The target was an HPr family phosphocarrier protein from Roseburia porci, or possibly one domain of it. The site was a patch of helices and neighbouring loops and strands, where exposed hydrophobic side chains lay among polar ones.

Target sequence: MPTGIYLIRSEKRKVRWVSMYIRLDSVEKVKEFVNNIQSCEGEIDLISGRYEVDGKSLLGVFSLDLTKPIEVRVQKDDMTGQLEQMLCRYST

The starting binder was a nanobody: EVQLVESGGGTVQPGGSLRLSCEVSGTDVNDAVLGWDRQAPGKQRELVATIAIFDRTYYADSVKGRFAISRDKDKNTVYLEMNNLKPEDTAVYYCDVITESGGSGTFKDSWGQGTQVTVSS

Folding the sequences together gives this model.
Amino acid sequence: MPTGIYLIRSEKRKVRWVSMYIRLDSVEKVKEFVNNIQSCEGEIDLISGRYEVDGKSLLGVFSLDLTKPIEVRVQKDDMTGQLEQMLCRYST
Amino acid sequence: EVQLVESGGGTVQPGGSLRLSCEVSGTDVNDAVLGWDRQAPGKQRELVATIAIFDRTYYADSVKGRFAISRDKDKNTVYLEMNNLKPEDTAVYYCDVITESGGSGTFKDSWGQGTQVTVSS
């Protein structure tokens, strides 16, 4: 009877991320940004310094230092042309 | 459910100072984005100051360096210290709050009835 049973676990699919930098330097821009991405599928993360927040959460975005550039991180498959074009409105 | 009550307005001469207060009920001021708007006669309402999560503050260019927003966690109260007041600062000042409503990403603005500030010589 064979005693060694392991199928090599297939490598977990690594998630490919793409990122770009934006600036949300007014309350109005934050509201507009959060509203605009509500209908986007997938995770949209915002990173600034040590903070990483859900870009779809208004209070989350307001926890960041809005005087500094913000990194937007999106899974590659979720970065549609429409989303990229929208993000370019806020690009630095 | 969220209620905001502004006070501290009045009439002062140019160069004077006032401190506005806003008592908030129905939400914790530490879990909200709060601010002050103003509306002068015949003009659109404009944002004056915002205090966000972690006490990050933002100001309109017209008041930067003269106004300071703050909050008192124990009293659930937001303040606007106004210094070196100018005639163009004459307006009704409204306290506002932005809270998340319903689910993730949904938010609601609430504001009070306002307090009058008049700067006249």

All structures and binding effects here came from computation, and none was measured in a lab. Numbering runs sequentially along each chain, not by an antibody scheme, and mutations always refer to the nanobody.

The first mutant was D31F+V33Y+I53M. In CDR1, D31 grazed target L59 and V33 rested on target F62, while I53 in CDR2 touched target F62 and S63. Predicted binding was weaker, with no reliable pose. Tyrosine may have been too bulky beside F62, but the three effects could not be separated.

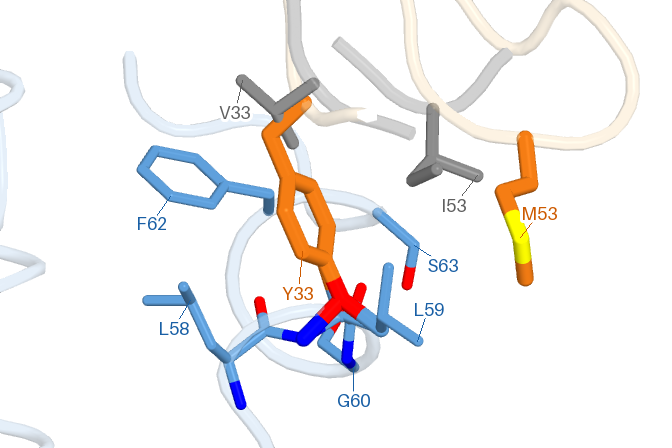
V33Y and I53M near target L59, F62 and S63, with old side chains gray, new ones orange and target residues blue. Only one of the repeated predictions is pictured each time, with dashes for its possible hydrogen bonds; the text counts only contacts that most of the models share.

T57L changed a CDR2 residue that had no lasting contact with the target. Predicted affinity stayed about the same, and the mutation was not kept. Leucine made no steady contact either, so its extra hydrophobic surface probably had nothing to cover.

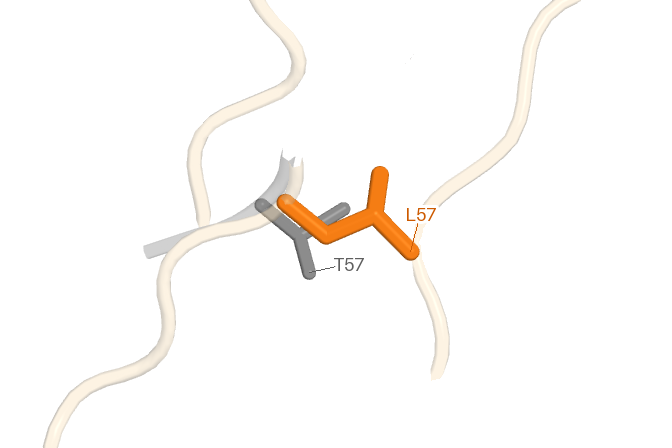
T57L, with no target residue close enough to draw.

In L34V+F54V+G102R, only F54 had been a steady part of the interface, lying against target Y51 and S63. By the model, this mutant was less likely to bind, and its placement was uncertain. Valine may have been too short to reach Y51, though the other mutations could have disturbed CDR1 or CDR3.

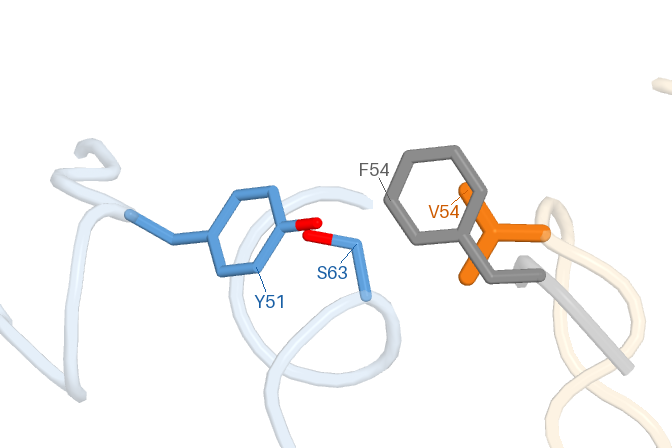
F54V beside target Y51 and S63.

S104T+F107R+D109E altered CDR3. S104 brushed target Q38 and K56, F107 lay on target K31, N35 and L58, and D109 formed a salt bridge with that same lysine. Predicted affinity was lower, and no convincing pose emerged. One plausible cause was arginine, which traded a ring suited to L58 for a positive charge near K31.

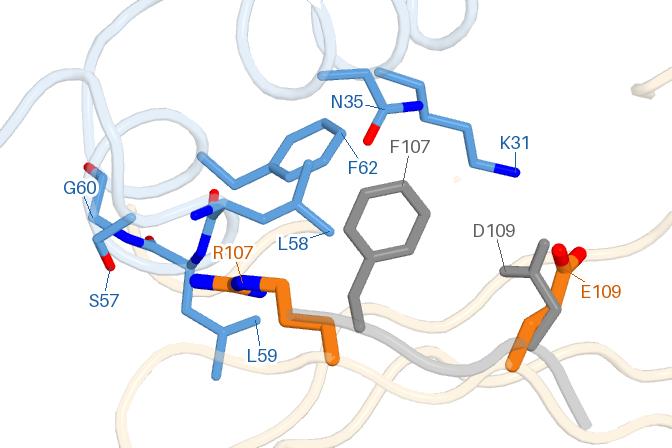
F107R and D109E laid onto the earlier pose, near target K31, N35 and L58.

F54R alone replaced the ring that met target Y51 and S63. The model gave weaker binding and could not place the nanobody with confidence. In this background, a flexible, charged side chain apparently did not make up for the lost aromatic packing.

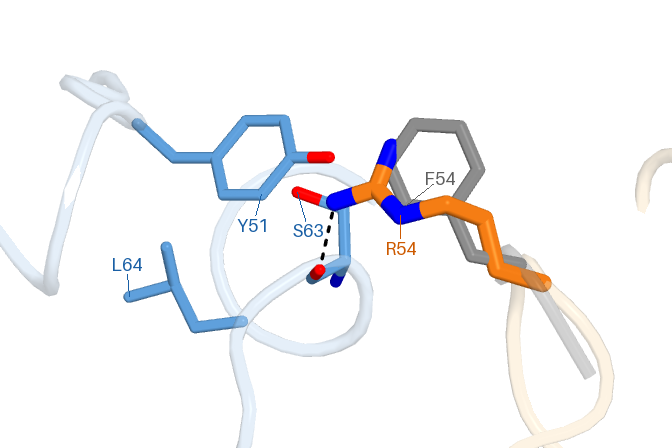
F54R near target Y51, S63 and L64.

A52F+Y58F changed two CDR2 residues. A52 sat against target F62, while Y58 hydrogen-bonded to the backbone of target L64 and L66 and leaned on L66 and T67. Predicted binding was much weaker, without a dependable pose. Phenylalanine lacks tyrosine's hydrogen-bonding hydroxyl, and a ring in place of alanine could have crowded F62. Either might have been enough.

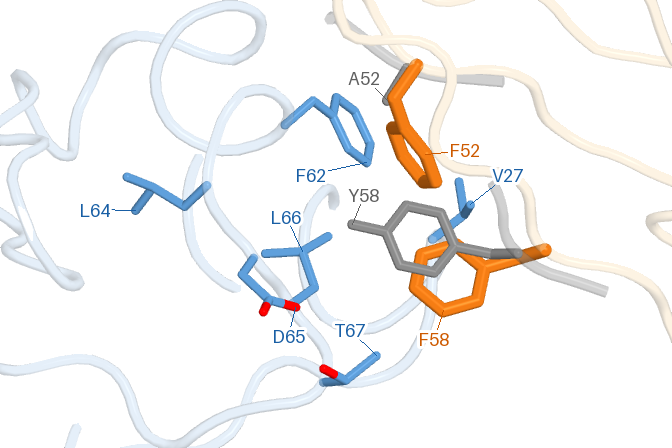
Y58F and A52F near target F62, L64, L66 and T67.

Next came R56S+Y58D+I98L. R56 lay along target S63, L64 and D65, hydrogen-bonding to the backbone of the first two. Y58 held the same loop, and I98 in CDR3 touched target K31 and L58. The mutant was far less likely to bind, by the model, and had no settled position. Shortening both CDR2 side chains probably released that loop, although I98L could have contributed.

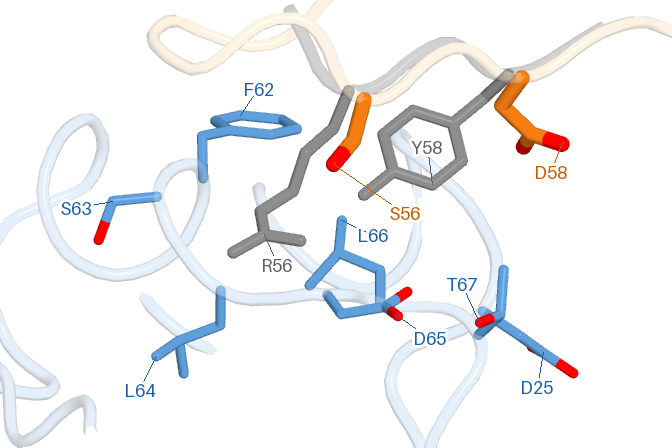
R56S and Y58D laid onto the earlier pose, beside target S63 through T67.

V33I+F107W+D109E enlarged the residue on target F62, the ring on target K31, N35 and L58, and the acid paired with K31. Predicted affinity was essentially unchanged, so the starting nanobody remained the best design so far. I33 also reached target L59, while W107 and E109 preserved their predecessors' contacts. Elsewhere, binder F54 lost target Y51, and binder E100 lost its hydrogen bond to the L59 backbone. Gains and losses may have cancelled.

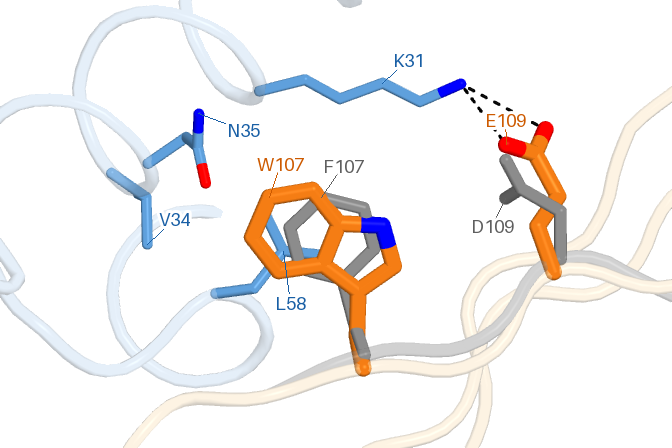
F107W and D109E among target K31, V34, N35 and L58.

I53W put a large ring where isoleucine had touched target F62 and S63. Binding was predicted to be weaker, and the pose was unreliable. The rigid indole was probably too big for the space.

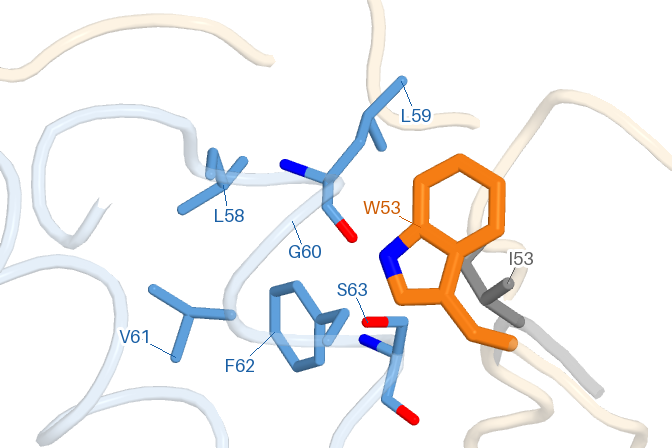
I53W laid onto the earlier pose, beside target L58 through S63.

I53M changed the same contact with target F62 and S63, this time to an unbranched side chain. Predicted affinity was higher, making this the best design so far. Methionine touched the same residues, so the contacts alone did not explain the gain, though its flexibility may have allowed a closer fit. The result also suggested that the first mutant had suffered from its CDR1 mutations.

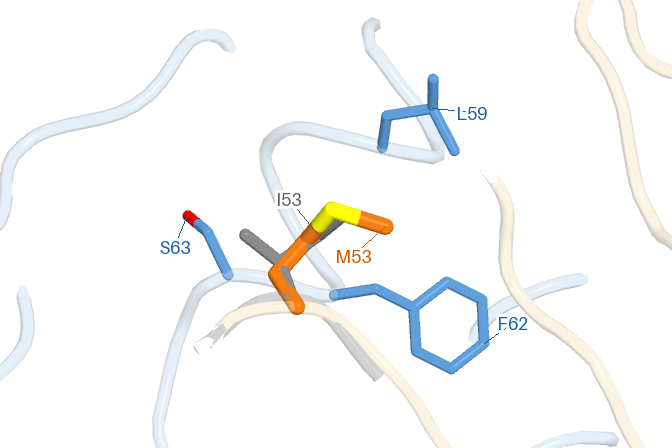
I53M near target L59, F62 and S63.

With M53 in place, F54R+G102P replaced the ring on target Y51 and S63 and a CDR3 glycine with no steady contact. The model predicted stronger binding, and both mutations were carried forward. R54 kept the packing and added a hydrogen bond to Y51. Binder M53 now reached target L59, and binder E100 packed against target S57. P102 made no steady contact but may have stiffened its loop. Since F54R alone had lowered predicted affinity, its effect seemed to depend on M53, P102 or both.

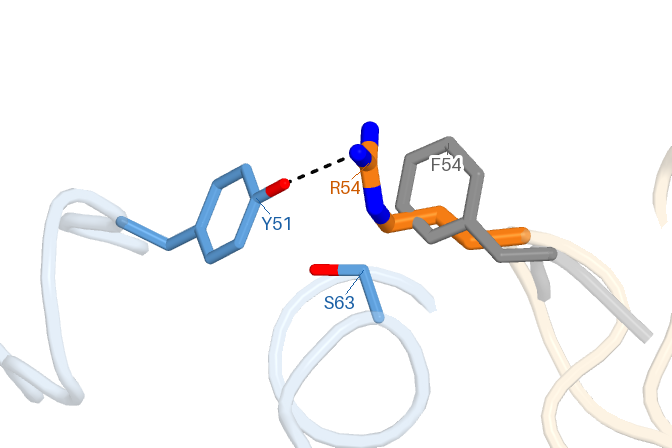
F54R beside target Y51 and S63.

V33L+A52V+F107Y enlarged both small residues on target F62 and added a hydroxyl to the ring that now touched target K31, V34, N35 and L58. Predicted affinity was far lower, with no trustworthy pose. Crowding around F62 was a reasonable suspect, but F107Y was never tested separately.

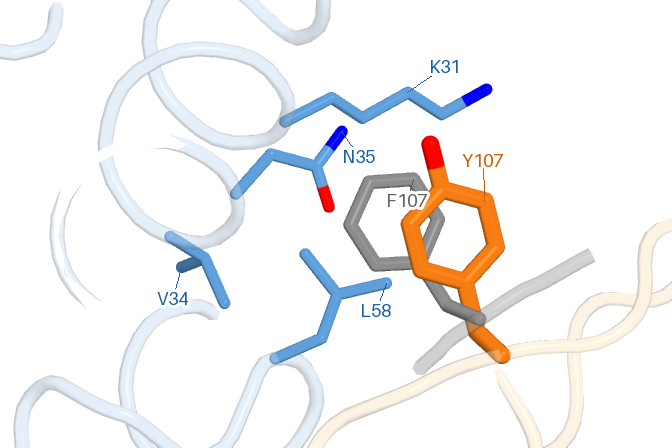
F107Y among target K31, V34, N35 and L58.

V33R+Y58H+E100D involved the valine on target F62, the tyrosine on the target's L64 to T67 loop, and a CDR3 glutamate. That glutamate lay along target S57, L58 and L59, hydrogen-bonding to S57 and the L58 backbone. By the model, binding became much less likely, and no clear pose remained. Histidine and aspartate may have been too short for the original hydrogen bonds, while arginine brought charge to a hydrophobic contact.

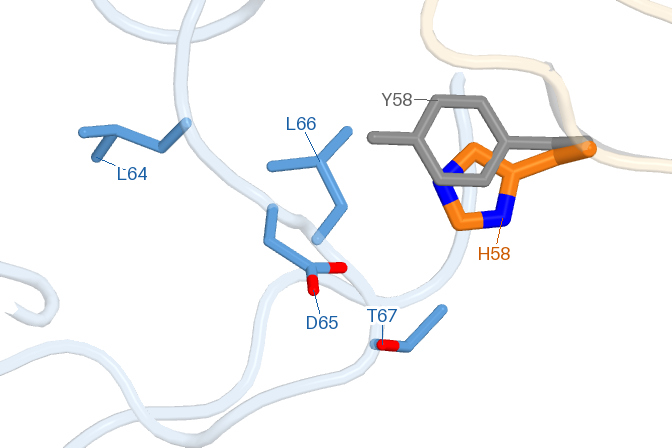
Y58H laid onto the earlier pose, near target L64, D65, L66 and T67.

Y58D by itself changed the tyrosine that bonded to the backbone of target L64 and L66 and packed against L66 and T67. Predicted binding was much weaker, and the model found no firm placement. This isolated position 58 as important. Aspartate lacks the ring and the reach, and its charge was probably unwelcome near target D65.

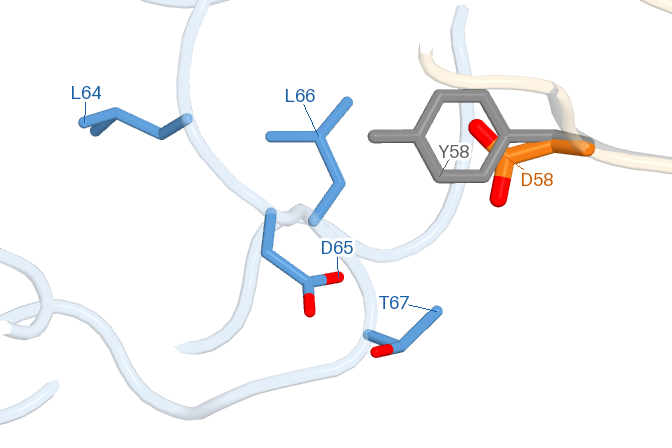
Y58D laid onto the earlier pose, beside target L64, D65, L66 and T67.

Y58W+I98T put a larger aromatic in that same loop-binding position and a polar residue where isoleucine had touched target K31 and L58. The computed affinity was much lower. W58 lost the loop contacts and only skimmed target D25. T98 hydrogen-bonded to K31 but left L58, and the backbone of binder G105 lost its hydrogen bond to target Q38. Aromatic bulk apparently could not replace tyrosine's geometry, though the loss at position 98 may also have mattered.

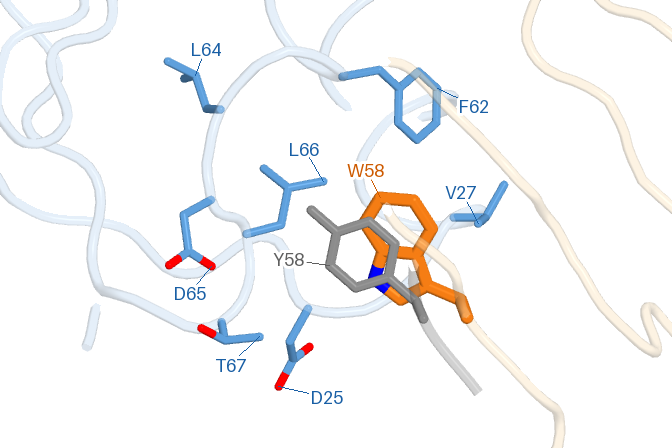
Y58W near target D25, L64, L66 and T67.

G105L+F107W+D109E changed the glycine whose backbone bonded to target Q38, the ring on target K31, V34, N35 and L58, and the aspartate paired with K31. Predicted binding was stronger, and all three mutations were kept. L105 retained the backbone bond and added packing on target K56 and S57. W107 no longer touched V34 but gained a hydrogen bond to N35, and E109 maintained the salt bridge. The new leucine contacts were a plausible source of the gain, since F107W+D109E had appeared in a neutral mutant. That mutant differed elsewhere too, so G105L could not take sole credit.

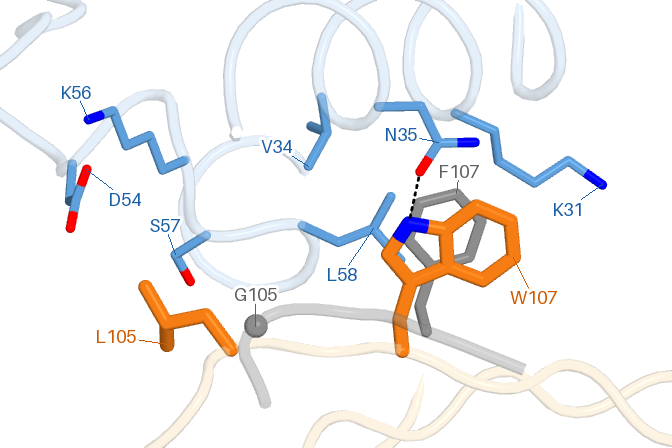
F107W and G105L near target K31, N35, K56, S57 and L58.

The best design overall was therefore I53M+F54R+G102P+G105L+F107W+D109E. Its predicted binding was far stronger than the starting nanobody's, although the modelled interface was only moderately confident.

Final sequence: EVQLVESGGGTVQPGGSLRLSCEVSGTDVNDAVLGWDRQAPGKQRELVATIAMRDRTYYADSVKGRFAISRDKDKNTVYLEMNNLKPEDTAVYYCDVITESPGSLTWKESWGQGTQVTVSS

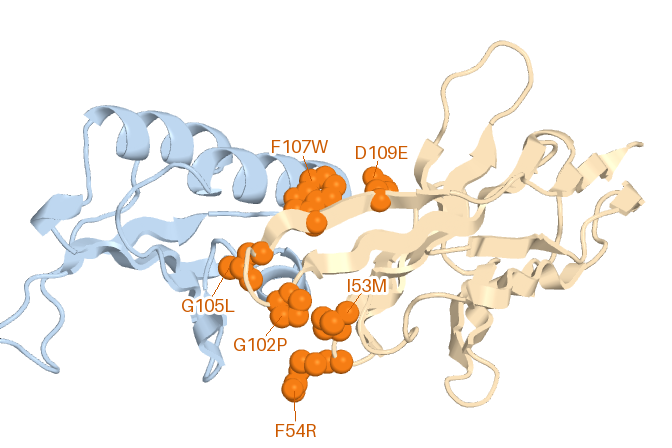
The final complex, with the target pale blue, the binder pale orange and side chains that differ from the start as orange spheres.

The predictions favored a binder that covered the target's hydrophobic L58, L59 and F62 while hydrogen-bonding around them. In CDR2, that meant tyrosine at 58 and the long R56 holding the backbone of the target's S63 to L66 stretch. Small V33 and A52 and flexible M53 surrounded target F62, while framework L47 and CDR2 T50 covered target V27. Arginine at 54 suited target Y51, but was favored only alongside M53 and P102.

In CDR3, the preferred combination had hydrophobic I98 and a large aromatic at 107 over target L58, glutamate at 100 along target S57 to L59, leucine at 105 against target K56 and S57, and an acid at 109 for target K31. The clearest things to avoid, by the model, were aspartate at 58 and tryptophan at 53. Every other replacement of Y58 also lowered predicted affinity, as did added bulk at 52, tyrosine, leucine or arginine at 33, and arginine at 107, but those warnings came only from combined mutations.